# Minibinder variants against a Lachnospiraceae Hpt domain-containing protein

The target is an Hpt domain-containing protein from Lachnospiraceae.

Target sequence: MTLQELYEKLGGNYEGILERFGKEERIQRFVLLFLKDDSYDLFLGEFEKQNISEAFRAIHTLKGVCMNLGFEALFAPVNEITEALRREDLQKGEEWKESLVSEYKRHIELIRKYERECHGC

Starting binder sequence: MSLAEELEKFSEKKIAEFKEIASKDPEAMELFDRIMKVAEENKSEGPEDLEPYMKFAFKVFKELAQ

Predicted complex (target, then binder):
């Protein structure tokens, strides 16, 4: 699977990210670093405890990651939860949680498949 | 201190450190310039989203510069 094919399957903005980083090799390194980012796990843990401040910091970090990587499909639920928690609206955040979990799992599975097929990764 | 001032304080020292590293390799310098261009383009839209963007971007920069 190519990096462009990965972005097509993710529903991401490959052309925009390529223009931003200038080289596909750079994008590849950024995408693989996503597998090591802990903001999603931190968000779920803190959100489950109803620690709004810490949950917000984690999801806000994940928003920044999605912006860097052009993960538009994952960005959508991440952004909705960010704005909900900015207002301390736990119920609205809960409404978007399953969408976040589904998209995050899908992104991780596809990126790990890409990593297994990538030479020199 | 405003959010914009906090970001500027956080990033000035970090930006200088990363620029010094980037100055030794034209590939790294080009990436640094692209990161800074995106950060500048987003400054006027919402300083609160700029911090998480910059943190991840510099994490990746460190990975590429090593």

All structures and effects here are computed rather than measured, and each outcome reflects how a predicted interface is rated.

1. Binder Glu30 to Asp and Leu31 to Ser in helix 2 are combined with Phe56 to Tyr and Leu64 to His in helix 3. The variant ranks far worse than the starting design, which remains the parent sequence. In the parent, Glu30 forms a salt bridge with target Arg26, both leucines lie against that arginine, and Phe56 rests on target Leu33, Val65, Asn68 and Leu69. The variant cannot be placed reliably on the target. Losing two nonpolar leucines may matter, but no single mutation can be blamed.

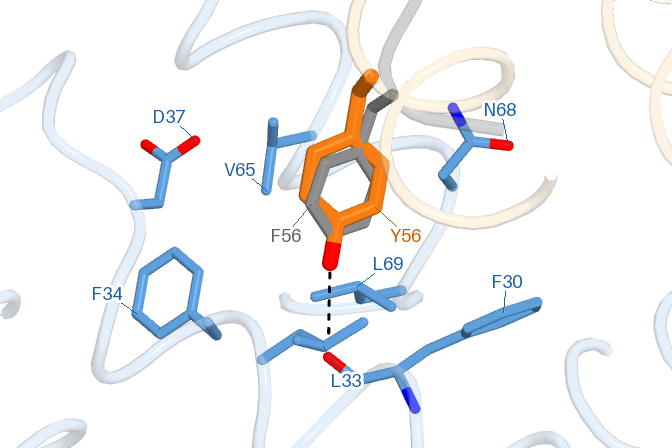
Phe56 to Tyr, with the old side chain in gray, the new one in orange and target residues, including Leu33, Val65, Asn68 and Leu69, in blue. The close-ups each come from a single predicted structure, whose polar contacts are dashed; the description keeps to bonds found in a majority of the models.

2. The binder takes Glu30 to Gln, Glu48 to Asp, Phe56 to Trp and Leu64 to Gly. Predicted affinity decreases. Glutamine lacks the charge that pairs with target Arg26, glycine removes the side chain lying against target Arg26 and Arg29, and tryptophan needs more room than phenylalanine. Any of these could contribute, but the modelled arrangement is too uncertain to show new contacts.

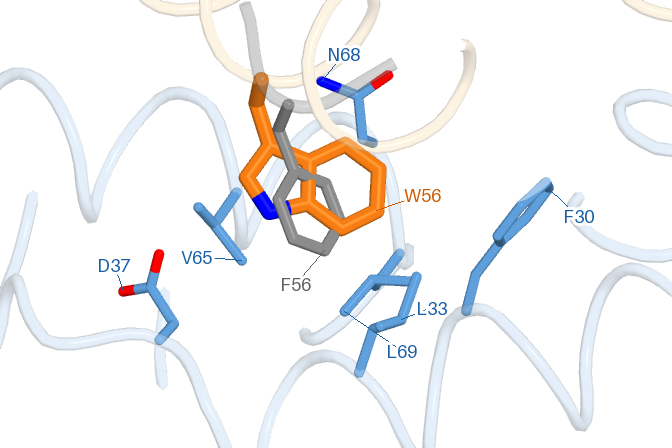
Phe56 to Trp, with target Phe30, Leu33, Val65, Asn68 and Leu69.

3. Leu7 to Tyr changes binder helix 1. This variant is predicted to bind more tightly and becomes the parent sequence. Neither residue touches the target consistently, so the contacts do not explain the gain. An indirect effect on how the binder's helices sit together is possible.

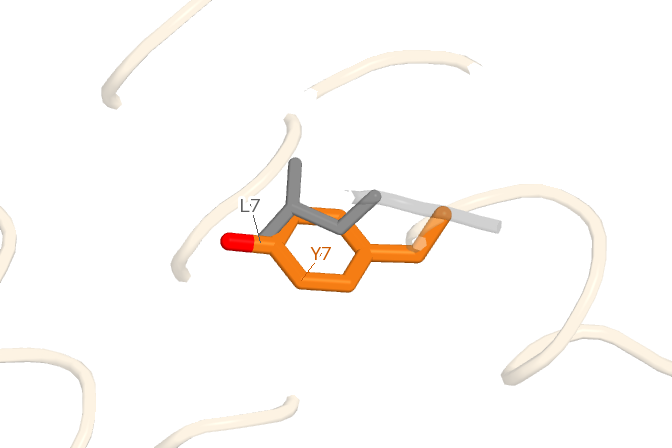
Leu7 to Tyr, with no target residue near enough to draw.

4. Binder helix 3 receives Glu48 to Asp, Pro52 to Lys, Phe56 to Met and Ala57 to Ser. The result is expected to be a much weaker binder. In the parent, Glu48 and Pro52 both meet target His60, and Phe56 covers the largely nonpolar patch around target Val65. No dependable complex emerges for the variant. Removing the aromatic ring and adding a lysine near a basic part of the target are both plausible costs.

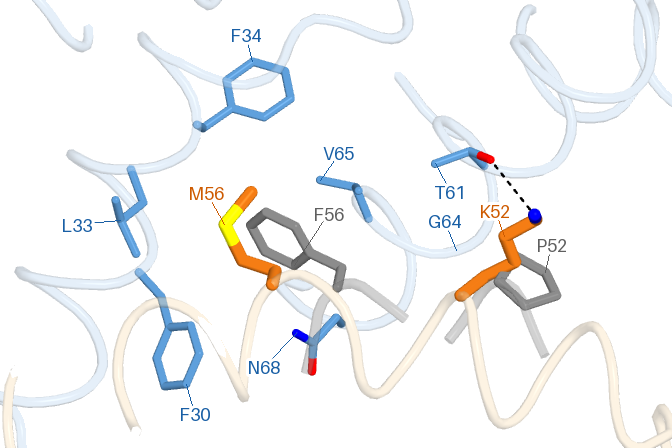
Phe56 to Met and Pro52 to Lys, with target Leu33, Thr61, Gly64, Val65 and Asn68.

5. With Glu8 to Lys, Glu30 to Asp, Phe58 to Leu and Leu64 to Val, the binder ranks worse. Positions 8 and 58 have no lasting target contact before or after, and Asp30 keeps the salt bridge to target Arg26. The shorter Val64 no longer reaches target Arg29, and binder Asp49 loses contact with target Met67, although binder Glu63 gains a backbone hydrogen bond with that arginine. Reduced packing may explain the decline, as may changes within the binder.

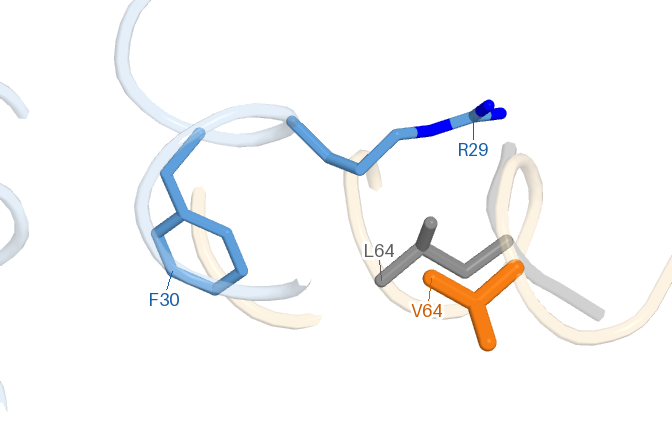
Leu64 to Val, with target Arg29 and Phe30.

6. The mutation is Val38 to Glu in binder helix 2, and predicted affinity decreases sharply. Valine packs against target Arg20. Glutamate could in principle pair with that arginine, but the prediction yields no trustworthy placement in which to look for such a pair. A small nonpolar side chain may suit this spot better than a complementary charge.

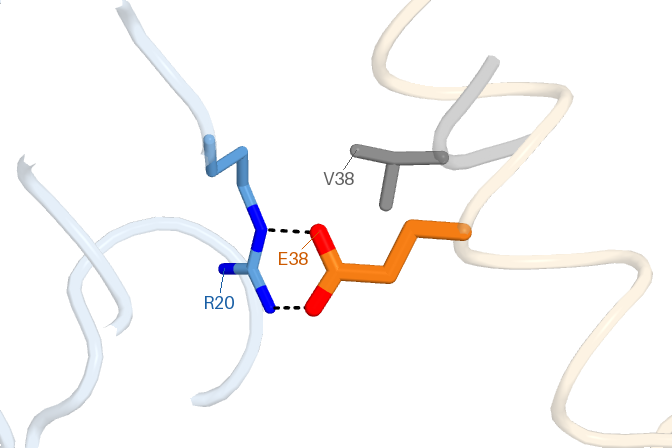
Val38 to Glu, with target Arg20.

7. Asn42 to Met, also in binder helix 2, increases predicted affinity. Asparagine only grazes target Met67, whereas methionine packs against it. The longer, flexible, nonpolar side chain probably covers hydrophobic surface that the short amide leaves exposed. Met42 joins Tyr7 in the parent sequence.

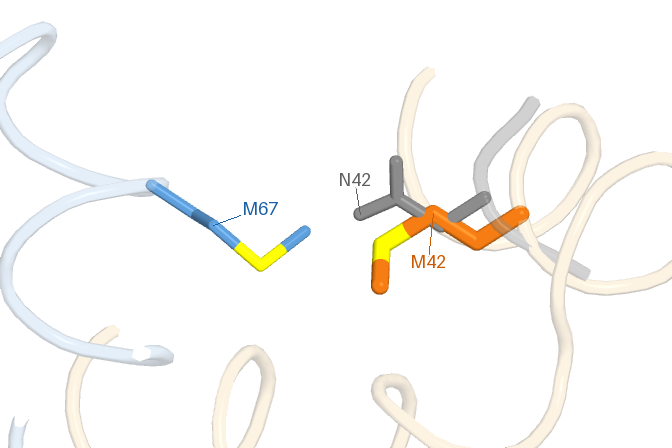
Asn42 to Met, with target Met67.

8. Glu30 to Asp accompanies Tyr53 to Phe, Phe56 to Tyr and Val60 to Leu in the binder. The variant is expected to be a stronger binder, and all four mutations enter the parent sequence. Asp30 still pairs with target Arg26. Phe53 keeps its packing and backbone hydrogen bond with target Asn68 and adds target Met67. Tyr56 stays on target Val65, Asn68 and Leu69 but leaves Leu33. Leu60 also leaves target Leu33, retaining Phe30 and reaching Phe21 and Asn68. Elsewhere, binder Leu31 shifts from target Arg26 to Phe21, binder Glu63 picks up target Leu33, and binder Leu64 loses target Arg29. Better coverage of target Phe21 and Met67 is a reasonable explanation, though no mutation is isolated. Asp30 and Tyr56 both appear in variant 1, so a poor combination need not rule out its members.

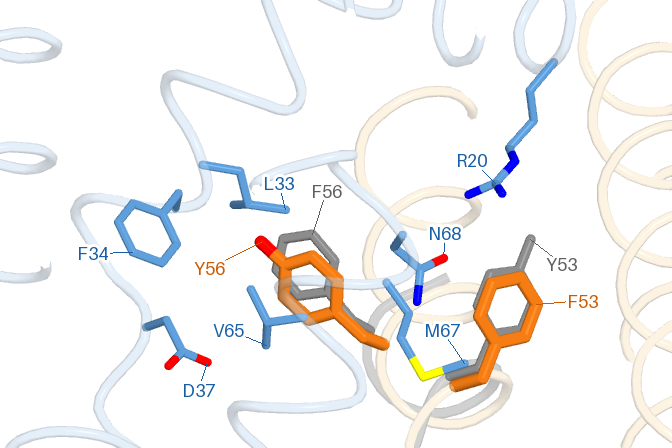
Phe56 to Tyr and Tyr53 to Phe, with target Leu33, Val65, Met67 and Asn68.

9. Asp30 to Ala in binder helix 2 leaves predicted affinity essentially unchanged, and the parent keeps Asp30. The salt bridge to target Arg26 disappears, and several neighboring contacts shift or drop out. That bridge appears dispensable, perhaps because binder Glu27 still pairs with the same arginine.

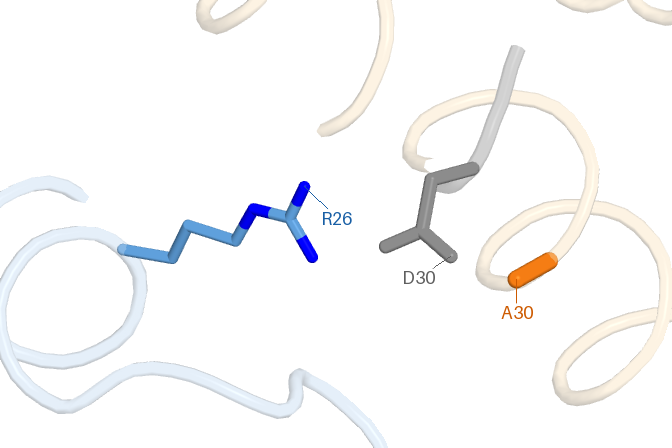
Asp30 to Ala, with target Arg26.

10. With Phe53 to Leu in helix 3, the binder is predicted to bind far more weakly. Leucine still touches target Asn68 but loses the backbone hydrogen bond there and the packing against target Met67. Binder Asp49 also loses its packing on target Lys63 and Met67 and its salt bridge to Arg86. A new contact between binder Pro52 and target Thr61 does not compensate. The aromatic ring seems to help seat this whole stretch of helix.

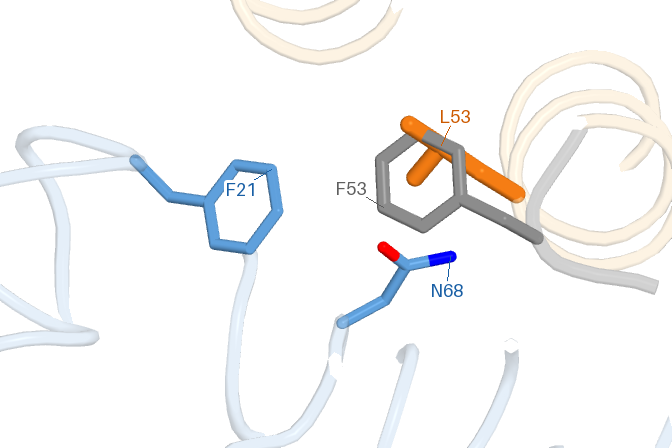
Phe53 to Leu, with the old binder overlaid on the new pose and target Phe21 and Asn68 drawn.

11. Lys19 to Arg in binder helix 1 ranks about the same and is not carried forward. The mutation preserves the positive charge at a position where neither side chain has a persistent target contact.

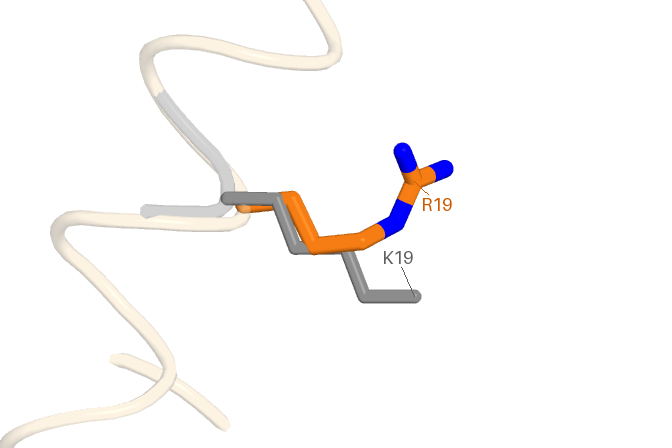
Lys19 to Arg, with no target residue close enough to show.

12. Binder Val38 to Glu is now made in the current parent sequence. Predicted affinity decreases. This time the glutamate is seen packing against target Arg20 and forming a salt bridge with it, while binder Leu31 loses contact with target Phe30. The new ion pair may not repay the cost of drawing a carboxylate out of water and disturbing nearby packing. Valine is preferred in both backgrounds.

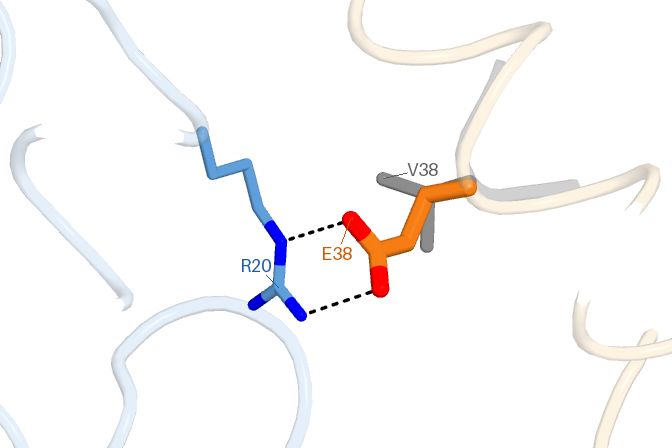
Val38 to Glu, beside target Arg20.

13. The binder receives Glu27 to Gln, Leu31 to Tyr, Met42 to Leu and Leu60 to Ala, and ranks far worse. Gln27 hydrogen-bonds to target Lys23 but gives up the salt bridges to Lys23 and Arg26. Ala60 retains only target Phe30, losing Phe21 and Asn68. Tyr31 keeps both target phenylalanines and adds Arg26, and Leu42 still meets target Met67. Among other shifts, binder Asp49 loses its bridge to target Arg86. Lost charge pairing and the small side chain at 60 are likely contributors, but cannot be separated here.

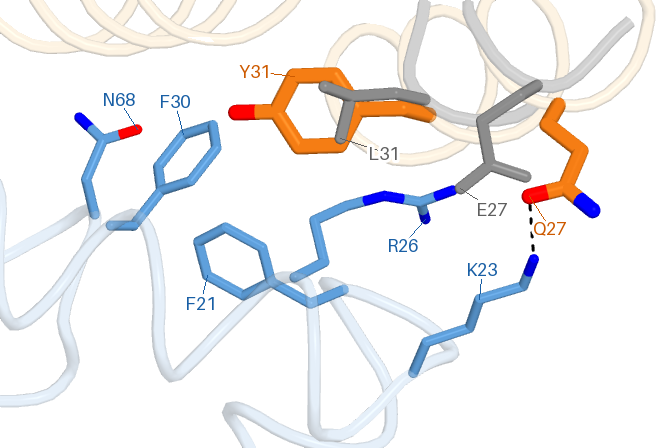
Leu31 to Tyr and Glu27 to Gln, with target Phe21, Lys23, Arg26 and Phe30.

14. Glu17 to Gln, Ala39 to Ile, Asp49 to His and Glu63 to Val together bring a large decrease in the binder's predicted affinity. Positions 17 and 39 make no regular target contact. Asp49 hydrogen-bonds to target His60 and bridges to Lys63 and Arg86, whereas His49 merely brushes target His60. Val63 touches target Arg29 but lacks the glutamate's salt bridge and backbone hydrogen bond there, as well as its packing on target Phe30 and Leu33. Removing acids from both ends of the helix 3 contact surface probably accounts for much of the loss.

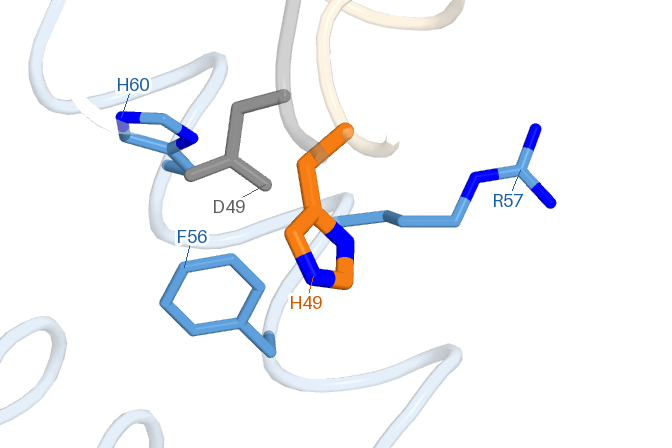
Asp49 to His, with the old binder overlaid on the new pose and target Phe56, Arg57 and His60 drawn.

15. Met29 to Lys in binder helix 2 makes no appreciable difference to predicted affinity, and Met29 stays. Although it lies between interface positions, neither side chain engages the target steadily, which may be why the added charge is tolerated.

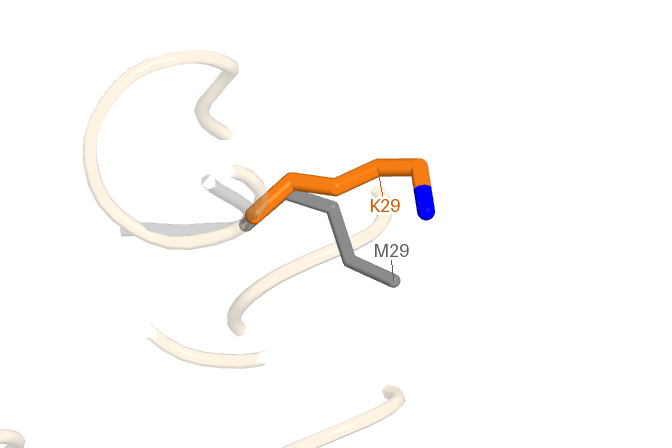
Met29 to Lys, with no target residue within drawing range.

16. Lys55 to Arg in binder helix 3 ranks roughly level with the parent sequence, which is retained. Lysine makes only glancing contact with target Thr61. Arginine hydrogen-bonds to it but also approaches the positive charge of target Arg57, so attraction and repulsion may cancel.

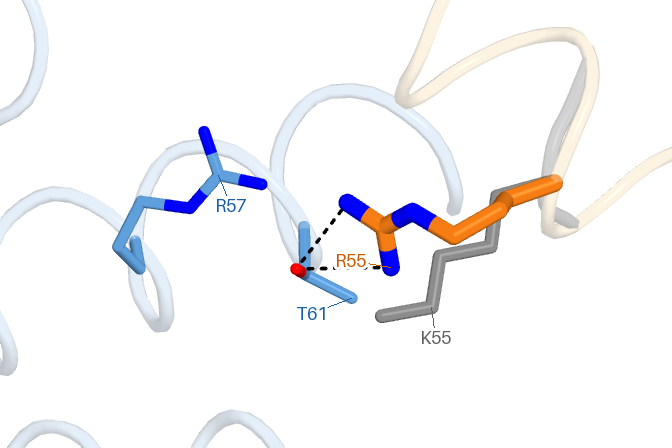
Lys55 to Arg, with target Arg57 and Thr61.

17. The binder mutations are Glu6 to Lys, Met42 to Lys, Asp49 to Glu and Phe61 to Asn. This variant is predicted to bind much more weakly. Lys42 leaves target Met67 and only skims Arg20. Glu49 keeps target His60 and Lys63 but loses Met67 and Arg86, the latter pairing with binder Glu48 instead. Binder Leu60 also loses target Phe21 and Asn68. Uncovering nonpolar target surface is a plausible cause. Positions 6 and 61 have no stable target contact, though replacing Phe61 could unsettle the binder's own fold.

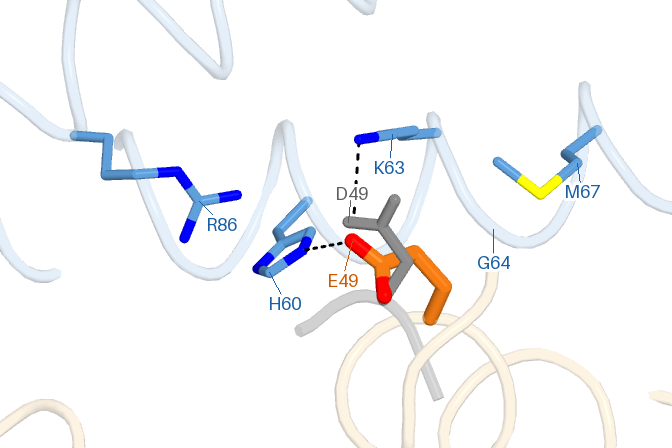
Asp49 to Glu, with target His60, Lys63, Met67 and Arg86.

18. Glu27 to Phe in binder helix 2 is expected to give a weaker binder. The ring lies against target Lys23 and Arg26, and the backbone hydrogen bond with Arg26 persists, but both salt bridges are gone. Binder Arg34 also loses its hydrogen bond to the backbone of target Arg20. This basic patch appears to favor a negative charge over nonpolar contact.

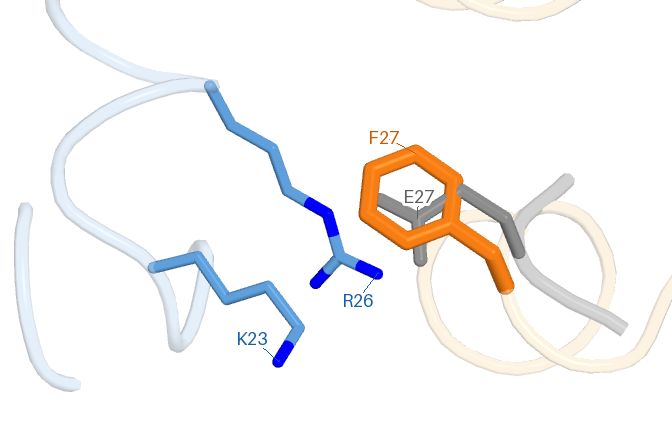
Glu27 to Phe, with target Lys23 and Arg26.

19. Pro52 to His in binder helix 3 ranks worse. Histidine keeps the packing against target His60 and adds a hydrogen bond to it. However, binder Asp49 loses its packing on target Lys63 and its bridge to Arg86. Binder Glu48 takes over that bridge and trades its backbone hydrogen bond with target His60 for packing. The larger side chain seems to disturb a more favorable arrangement of its neighbors.

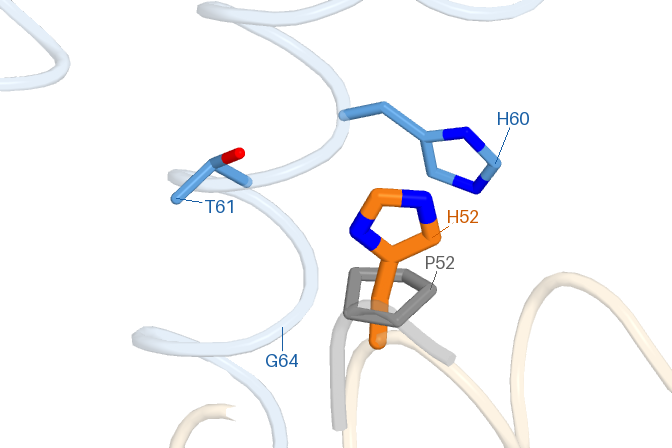
Pro52 to His, with target His60, Thr61 and Gly64.

The best design overall is variant 8, which ranks far better than the start and has a confidently predicted interface. It carries Leu7 to Tyr, Glu30 to Asp, Asn42 to Met, Tyr53 to Phe, Phe56 to Tyr and Val60 to Leu.

Final binder sequence: MSLAEEYEKFSEKKIAEFKEIASKDPEAMDLFDRIMKVAEEMKSEGPEDLEPFMKYAFKLFKELAQ

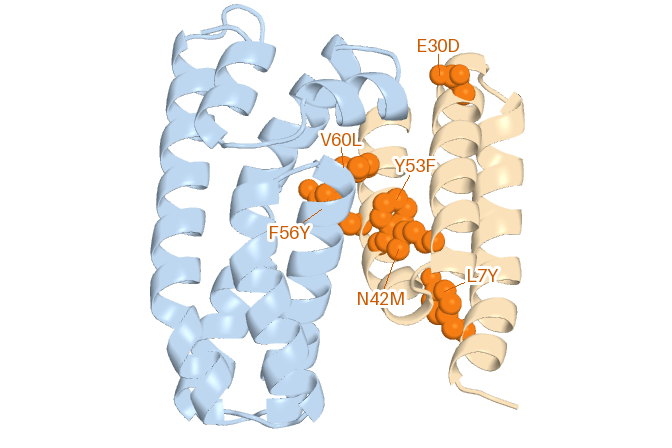
The final complex, with the target in pale blue, the binder in pale orange and side chains that differ from the start as orange spheres.

The predictions favor a binder whose helices 2 and 3 present a nonpolar center flanked by acids. In the center, they favor methionine at binder position 42 against target Met67, and an aromatic ring at 53 against target Met67 and Asn68. Binder Tyr56 covers target Val65, Asn68 and Leu69, and binder Leu31 and Leu60 cover target Phe21 and Phe30, although these positions are tested only in combinations. Compact side chains suit binder position 38, where valine meets target Arg20, and 52, where proline meets target His60. Tyrosine at 7 helps for reasons the contacts do not reveal.

At the edges, the predictions favor binder Glu27 facing target Lys23 and Arg26. Less direct evidence supports binder Asp49 facing target His60, Lys63 and Arg86, and binder Glu63 facing target Arg29, while the acid at 30 is optional. The binder changes to avoid are leucine at 53, glutamate at 38, phenylalanine at 27, histidine at 52, and combinations that strip acids or shrink the nonpolar center. An added salt bridge or hydrogen bond brings no predicted gain here when it comes with lost neighboring contacts or a nearby like charge.